Substitutions in a nanobody directed at the chaperone Tir

The target is the molecular chaperone Tir from Spirochaetota, represented by a sequence that may be a single domain of the protein: MERTTKVEEYLIDLGISYQELTNGAWLVEDEDKGMPKMVVSQVDPIVMIRADVMKAPLERREELFATLLRLNGSDFLHGAYAMDGENIIALDTLVYHTLDKDEFRASLEAMAFALSQHYPMLSTFISDKED

The binder is a nanobody (VHH) that starts from this sequence: AVQLQASGGGFVQPGGSLRLSCAASGFTNILDAMGWFRQAPGKEREFVSAIRMNTGRTYYADSVKGRFTISRDNSKNTVYLQMNSLRAEDTATYYCAAPWMLGVEVDSPSNYDYWGQGTQVTVSS

Predicted structure:
């Protein structure tokens, strides 16, 4: 069984609040550093950073999905919005072997920044069902 | 850390009123919704009421419609539950909760990631 100490070492060195979920998975959430709830997981040979963003609405889906595709092309240096079941997520993948602390920090910060910039606009697509 | 602080519980006679409050802190993104749930001893946690913080849209369990009113103060990230015409069956620990994701269905406890410690409401003659 391979230890995942490099990713955890980076979280510690960066002073980012986290909770270990299972071996090879960490929940990151840090108000002081602007880090929304993100799950970092290591499944060799990759490290995945995931944020659950919103439930895909029942209405205005074409408009929302076109918007997400445009944001993927213009606003993400790393990662993208994607669908997982009926949920919209943000996802970034990194190669574990070559990963260093600066790369890891940059990926987390880029996702956090993108979400903070996009959430107000994305919230306008929420579909409010009657009871 | 995200924290939800519920308060305002107490003892009241049937037909009386109580006002609960729940203050949220530590969110890094938009707080999409807040909900109230309740749990009596030996029973499952059940939905009471919720509000979308952005739109003000309100939701109520059938058992409380017309008696309970949920409201919000976005400047304080706080929601209130005005409980009128209280009945013995309203006796429970009341929990406020918030989801992580935007747009979740508000009436399922499984959609909520952050939970307050709860406040006891006891309705007894």
């Amino acid at each position: 069984m391979e230890r995942t100490t490099k990713v955890e070492e980076y979280l510690i060195d960066l002073g980012i609040s986290y909770q270990e979920l299972t071996n090879g998975a960490w929940l990151v959430e840090d108000e002081d550093k602007g880090m929304p709830k993100m799950v970092v997981s290591q499944v060799d040979p990759i490290v995945m950073i995931r944020a659950d963003v919103m439930k895909a609405p029942l209405e205005r889906r074409e408009e929302l999905f076109a918007t997400l595709l445009r944001l993927n092309g213009s606003d993400f240096l790393h990662g993208a919005y994607a669908m997982d079941g009926e949920n919209i997520i943000a996802l970034d993948t990194l190669v574990y072997h070559t990963l260093d602390k600066d790369e890891f920090r940059a990926s987390l910060e880029a996702m956090a920044f993108a979400l903070s910039q996009h959430y107000p606009m994305l919230s306008t697509f929420i579909s409010d069902k009657e009871d | 850390a995200v924290q939800l602080q519920a308060s305002g519980g107490g003892f009241v006679q049937p037909g009386g009123s109580l006002r609960l409050s729940c203050a949220a802190s530590g969110f890094t993104n938009i707080l999409d919704a807040m909900g109230w749930f309740r749990q009596a001893p030996g029973k499952e946690r059940e939905f009471v009421s919720a509000i979308r913080m952005n739109t003000g849209r309100t939701y109520y369990a059938d058992s409380v419609k017309g008696r309970f009113t949920i409201s919000r103060d976005n400047s304080k990230n706080t929601v209130y539950l005005q409980m009128n015409s209280l009945r013995a069956e309203d006796t429970a620990t009341y929990y406020c909760a918030a989801p992580w994701m935007l747009g979740v269905e508000v009436d399922s406890p499984s959609n909520y990631d952050y939970w307050g410690q709860g406040t006891q409401v006891t309705v007894s003659s």

The site on Tir combines a helical surface from Ala112 to Ser123, strand residues including Glu29 and Asp52 to Lys55, and loops spanning Glu31 to Lys37 and Ile126 to Glu130. Numbering runs sequentially along each chain and follows no antibody scheme. All structures and effects on binding are computational judgments, not measurements.

Each mutant carries three substitutions in the binder and is compared with the template, the best design so far. The first template is the starting nanobody.

For T28W, N29M and R57Y, the predicted change in binding is essentially none. In the binder's CDR1 loop, Thr28 rests against target Glu31, whereas the larger tryptophan lies on Met35 and Pro36. Binder Met29 keeps the contact with target Tyr119. In CDR2, Tyr57 moves a hydrogen bond from the backbone of target Asp128 to that of Glu130. Contacts are largely exchanged, and the template stays.

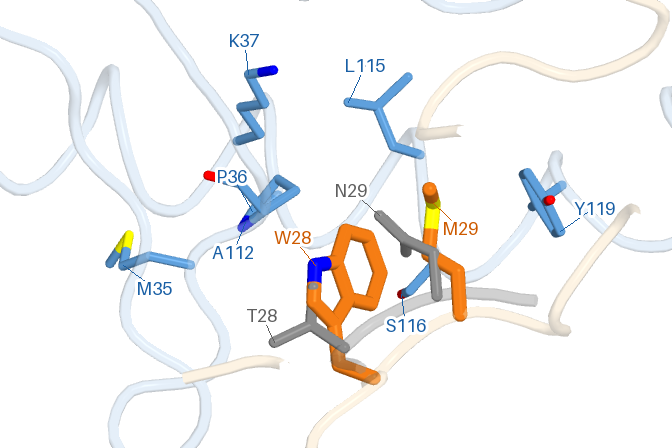
T28W and N29M near target Met35, Pro36 and Tyr119, with old side chains gray, new ones orange and target residues blue. Dashes in these pictures mark polar contacts in a single prediction; the text counts only contacts that most of the models share.

What F27L, T28W and W100F do to predicted binding is improve it. Binder Trp28 now hydrogen bonds to the backbone of target Gly34 and spreads over Pro36, Leu115, Ser116 and Tyr119, linking loop to helix. In CDR3, Phe100 keeps the old contacts with target Pro36 and Lys37, while binder position 27 has no lasting contact before or after. The broad indole plausibly helps, but T28W also appeared in the previous mutant, so its fit may depend on the accompanying substitutions. This mutant becomes the template.

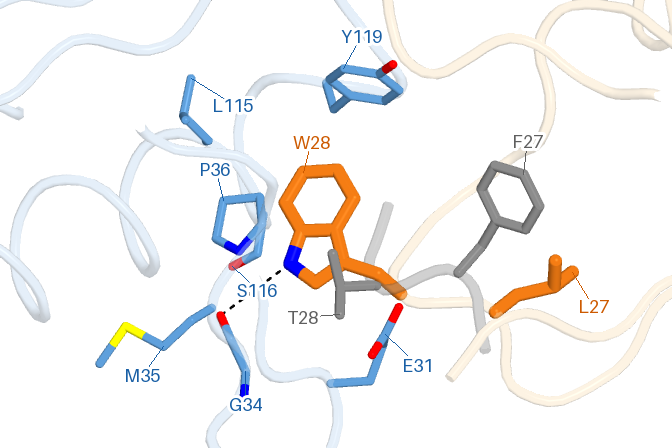
T28W and F27L, shown with target Gly34, Pro36, Leu115, Ser116 and Tyr119.

With R52K, R57Y and D113Q on the binder, predicted binding falls far below the template's. Binder Arg52 and Asp113 originally form salt bridges with target Asp128 and Lys37, respectively. Glutamine removes one charge, and lysine lacks arginine's broad hydrogen-bonding group, so both pairs may suffer. The mutant cannot be placed reliably on Tir, which leaves its contacts unknown.

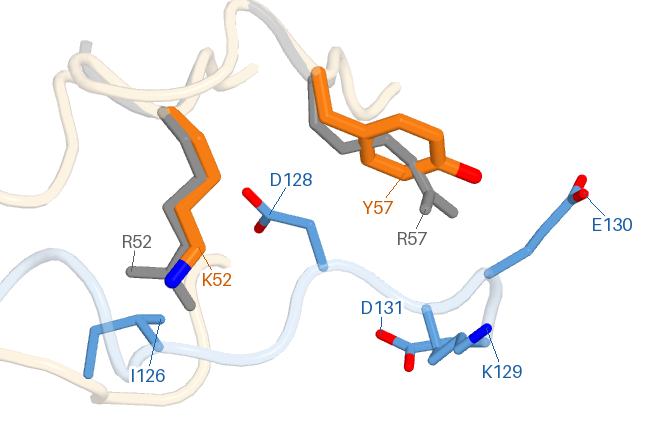
R57Y and R52K overlaid on the template's pose, near target Ile126, Asp128 and Glu130.

The computed outcome of G26R, R57Y and Y59K for engagement of the target is an improvement. Binder Gly26 only grazes target Glu31, but arginine lies against it and forms a salt bridge. Binder Tyr57 stays on target Asp128 and hydrogen bonds to the backbone of Lys129, while binder Lys59 gives up a marginal contact. The new charge pair is a likely contributor, although no mutant isolates it. All three substitutions pass into the template.

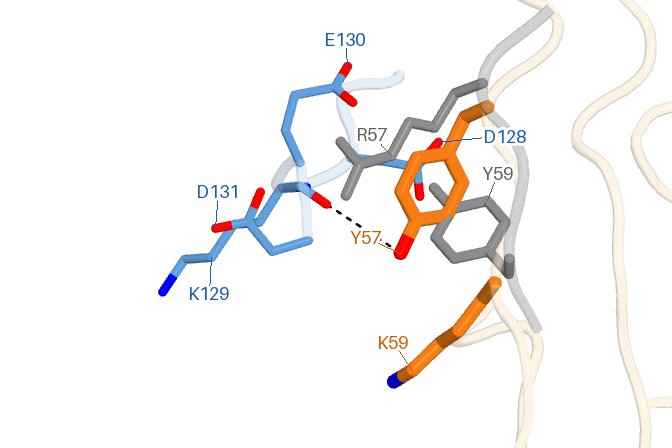
R57Y and Y59K beside the target segment from Asp128 to Asp131.

N54T, Y57T and M101N are predicted to be strongly unfavorable for binding. In the template, Met101 lies across target residues Asp52 to Lys55 and Asn87. A short, polar asparagine probably cannot cover this surface as flexible methionine does, and Y57T removes the ring resting on target Asp128. No dependable complex emerges to check either idea.

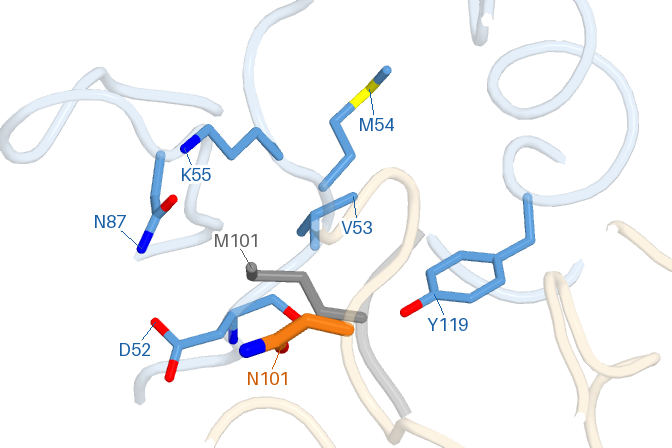
M101N superimposed on the template's pose, with target Asp52 to Lys55 and Asn87.

For M101V, D113K and Y114N, the predicted change in binding is a large decrease, with no trustworthy binding geometry. Valine keeps binder position 101 hydrophobic but shortens its reach. D113K puts a positive charge where aspartate paired with target Lys37, and Y114N removes a tyrosine that hydrogen bonds to target Glu29. Any of these could contribute.

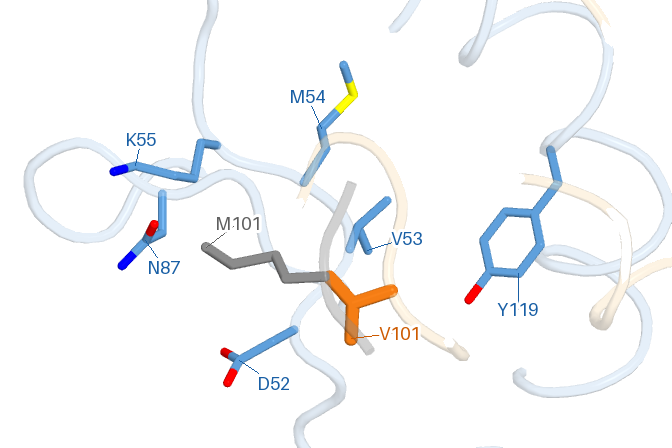
M101V with target Val53, Met54, Lys55 and Asn87.

What R26Y, M101D and L102V do to modelled binding is reduce it sharply. The template's Leu102 pairs its backbone with target Val53 and Lys55 and sets its side chain among Met54, Tyr119, Leu122, Ser123 and Ile126. Valine may underfill this largely hydrophobic patch, binder Asp101 would bring like charge near target Asp52, and binder Tyr26 cannot form a salt bridge. These are inferences from the template, since the mutant's placement is uncertain.

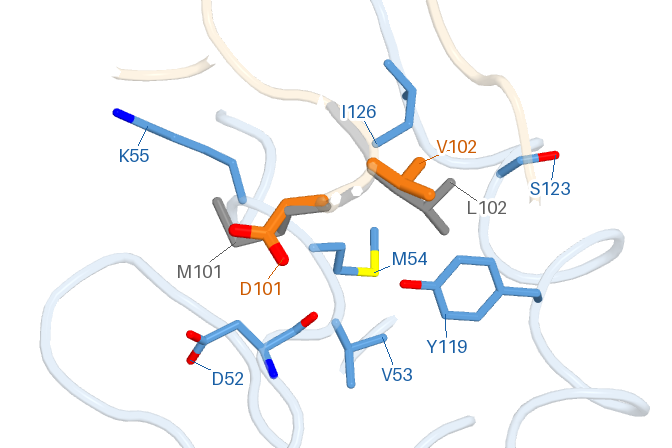
L102V and M101D laid onto the template's pose, near target Asp52, Met54, Tyr119 and Ile126.

With R26G, W28T and T55S, predicted binding is far down against the template. The two reversions remove the salt bridge to target Glu31 and the tryptophan's span from loop to helix. Binder Asn29 also loses its hold on target Ser116 and Tyr119. Binder position 55 remains peripheral, so the damage probably lies in CDR1.

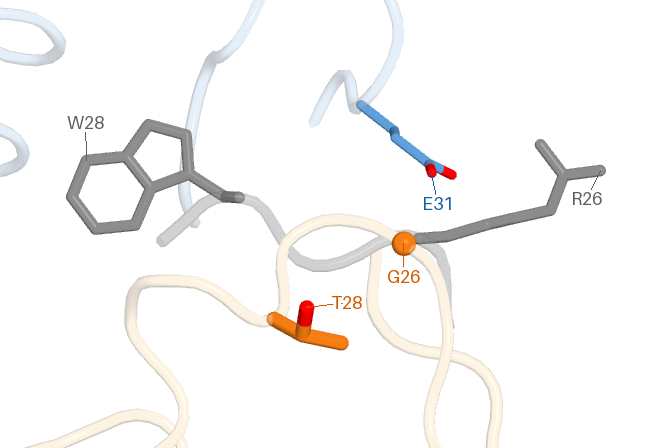
W28T and R26G near target Glu31, with the template laid onto the mutant's pose.

The expected outcome of R52Q, Y57L and F100W for engagement of Tir is a large loss, and the complex is poorly defined. Neutral glutamine cannot keep the salt bridge to target Asp128, and leucine has no hydroxyl to offer the backbone of target Lys129. Tryptophan at binder position 100 was accommodated in the starting design, which points toward CDR2, although it may fit the altered CDR1 less well.

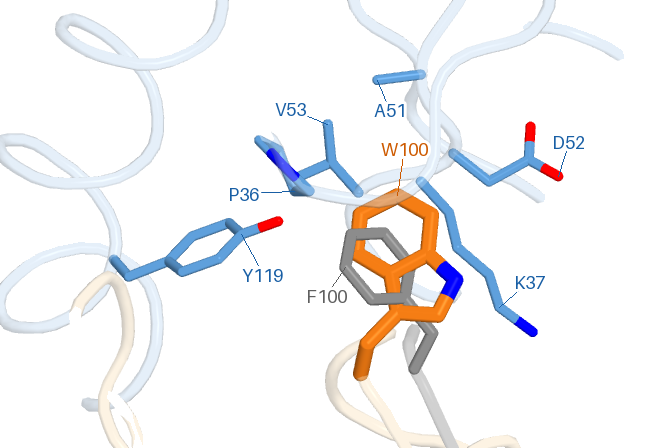
F100W with target Pro36, Lys37, Asp52 and Tyr119.

Y57H, L102W and Y114N are computed to be very unfavorable for binding. Binder Trp102 keeps the backbone pairing and reaches target Leu115, but leaves Ser123 and Ile126. Binder His57 loses the hydrogen bond to target Lys129, and binder Asn114 lets go of target Glu29. CDR1 also loses polar bonds to target Glu31 and Gly34, suggesting that the bulky ring may shift the whole nanobody.

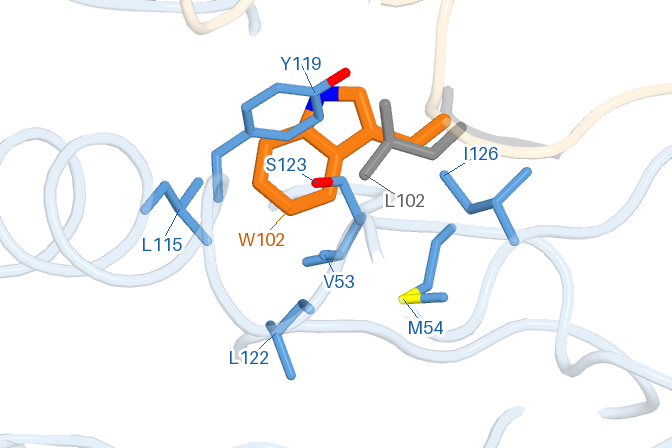
L102W among target Met54, Leu115, Tyr119, Leu122 and Ile126.

For R26G, I30R and K59Y, the modelled change in binding is a steep decrease. Binder Ile30 lies against the rings of target Tyr119 and Pro120, a natural setting for a nonpolar side chain, whereas arginine retains only Tyr119. R26G again removes the charge paired with target Glu31. Binder Tyr59 merely brushes the target, so the CDR1 substitutions are the likelier cause.

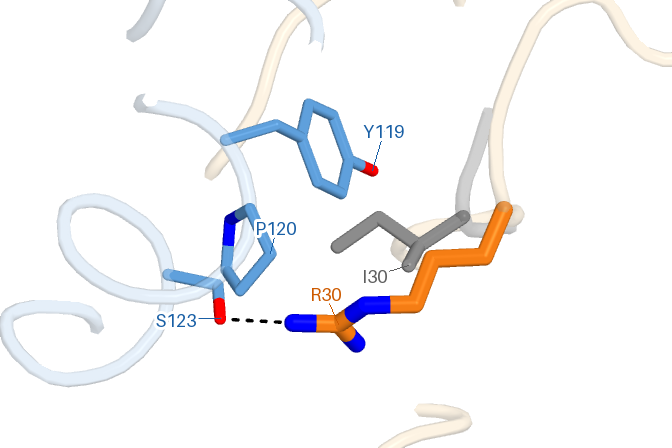
I30R beside target Tyr119, Pro120 and Ser123.

What Y57W, M101N and D113Q do to predicted binding is weaken it greatly, leaving no reliable pose. CDR3 gives up both the methionine covering the target strand and the charge facing target Lys37. The effect of a larger ring at binder position 57 cannot be separated from these losses.

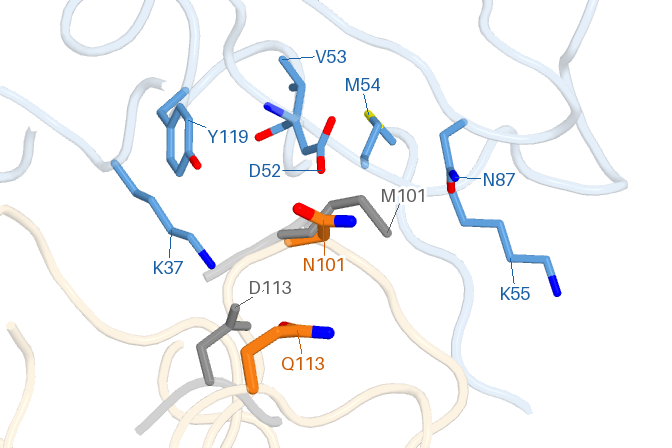
M101N and D113Q with target Lys37, Asp52 to Lys55 and Asn87.

With L27H, I30N and Y114V on the binder, computed binding is down, though less severely. Binder Asn30 loses target Pro120, and binder Val114 no longer reaches target Glu29. The binder's His27 and Val2 gain contacts with target Glu31, but its Arg26 loses the salt bridge there. The new contacts apparently do not repay the old.

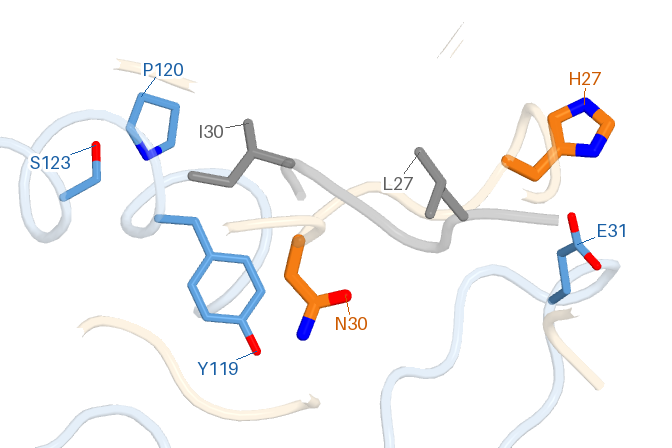
I30N and L27H with target Glu31, Tyr119 and Pro120.

The predicted outcome of I30E, R52H and Y57K for engagement of the target is a heavy loss. Binder Glu30 scarcely meets the helix that isoleucine covered, and the shorter His52 loses target Ile126 and Asp128. Binder Lys57 touches target Glu130 without forming a salt bridge. A positive charge nearby does not seem to make up for these losses.

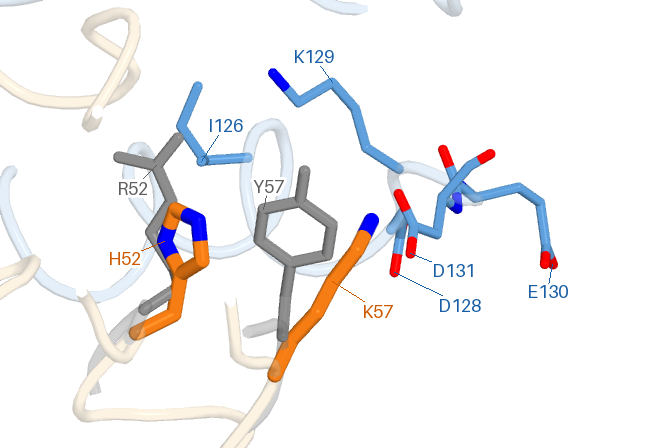
Y57K and R52H near target Ile126, Asp128 and Glu130.

W28L, R52Y and L102V are expected to be highly unfavorable for binding. Two extensively packed binder side chains shrink, and the charge facing target Asp128 disappears. Hydrophobic character alone may be insufficient at binder positions 28 and 102, but without a credible model of the complex the cause remains open.

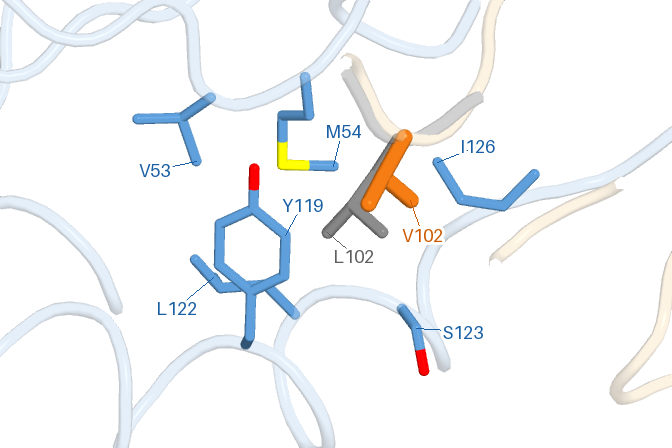
L102V overlaid on the template's pose, among target Met54, Tyr119, Leu122 and Ile126.

For N29K, Y57R and G103N, the computed change in binding is a large decrease. Locally the substitutions look useful: binder Lys29 keeps the hydrogen bond to target Ser116, binder Arg57 forms a salt bridge with target Glu130, and binder Asn103 bonds to the target backbone at Lys55 and Ser127. Elsewhere, however, binder Ile30 leaves the helix and binder Arg52 loses its salt bridge to target Asp128. The added polar contacts seem to displace more valuable ones.

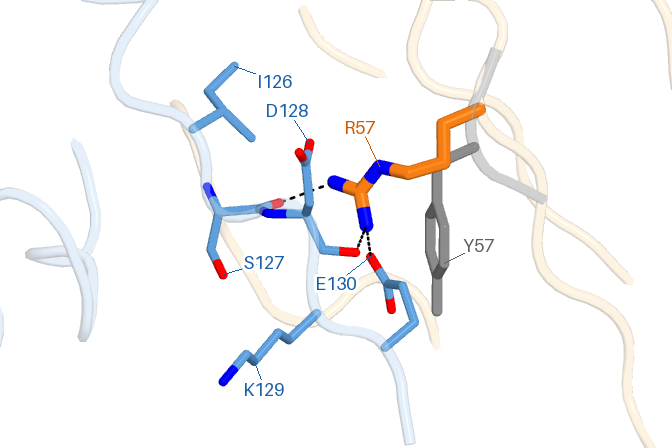
Y57R beside the target loop from Ile126 to Glu130.

What R26G, W28T and V104P do to predicted binding is lower it drastically. The same two reversions accompanied a large loss earlier and may suffice here. Binder Val104 only skims target Lys55, but proline could distort CDR3. The pose is too uncertain to tell.

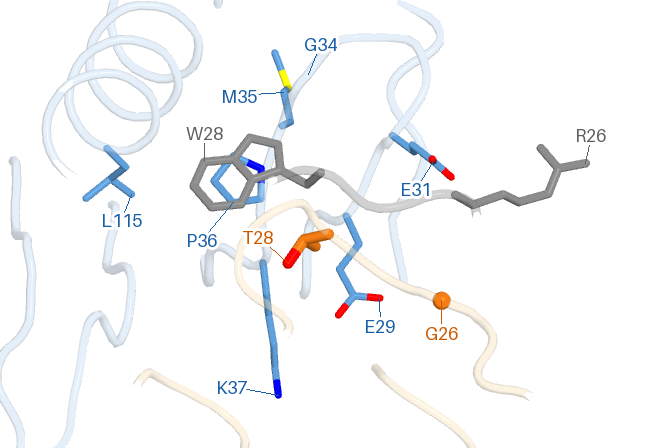
W28T and R26G with target Glu31, Gly34, Pro36 and Leu115.

With W28K, N54S and F100V, modelled binding drops well below the template's. Of the tryptophan's many partners, binder Lys28 keeps only target Gly34, and binder Val100 holds target Lys37 but loses Pro36. Neighboring CDR1 contacts also lapse, including the salt bridge to target Glu31. Binder Asn54 was marginal, so removal of the two aromatic side chains probably explains this large loss.

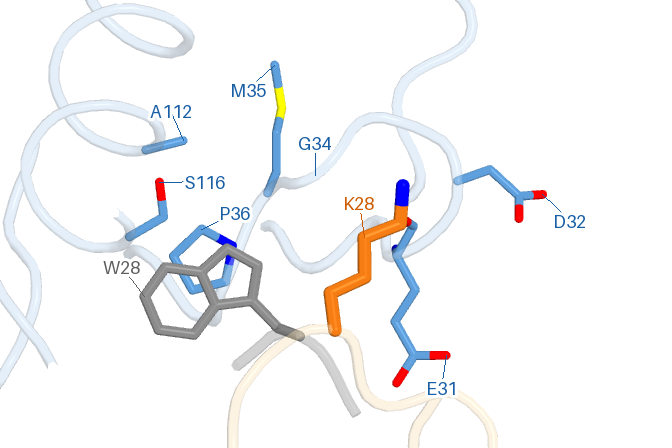
W28K near target Glu31, Gly34, Pro36 and Ser116.

The best design is therefore the fourth mutant, which carries G26R, F27L, T28W, R57Y, Y59K and W100F. Its interface is modelled with confidence, and it is predicted to bind far better than the starting nanobody. Its sequence is: AVQLQASGGGFVQPGGSLRLSCAASRLWNILDAMGWFRQAPGKEREFVSAIRMNTGYTKYADSVKGRFTISRDNSKNTVYLQMNSLRAEDTATYYCAAPFMLGVEVDSPSNYDYWGQGTQVTVSS

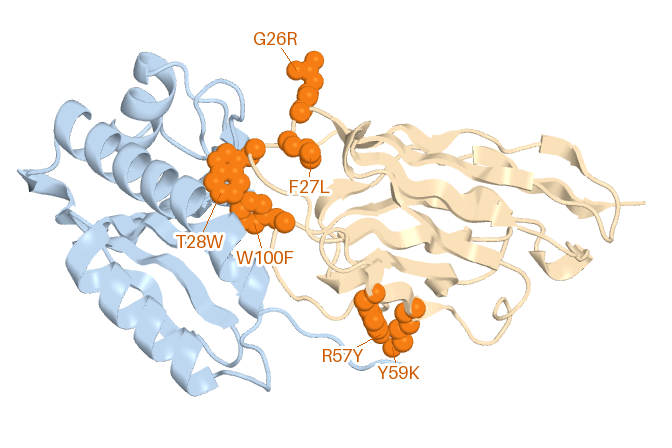
The final complex, with Tir pale blue, the nanobody pale orange and side chains that differ from the start as orange spheres.

Against this site, the predictions favor a hydrophobic center bordered by matched charges, although every preference is inferred from substitutions made in groups. In the binder's CDR3, they favor an aromatic ring at 100 over target Pro36 and Lys37, a long nonpolar methionine at 101 across the strand, and leucine at 102, paired by its backbone to that strand and fitted against the helix. In CDR1, they favor tryptophan at 28 between loop and helix, and isoleucine at 30 on target Tyr119 and Pro120.

Around this center, binder Arg26, Arg52 and Asp113 pair with target Glu31, Asp128 and Lys37, respectively, and binder tyrosines at 57 and 114 add packing and hydrogen bonds. The predictions argue against shrinking the central side chains or making them polar, enlarging Leu102 to tryptophan, removing the paired charges, and adding peripheral contacts at the expense of established ones.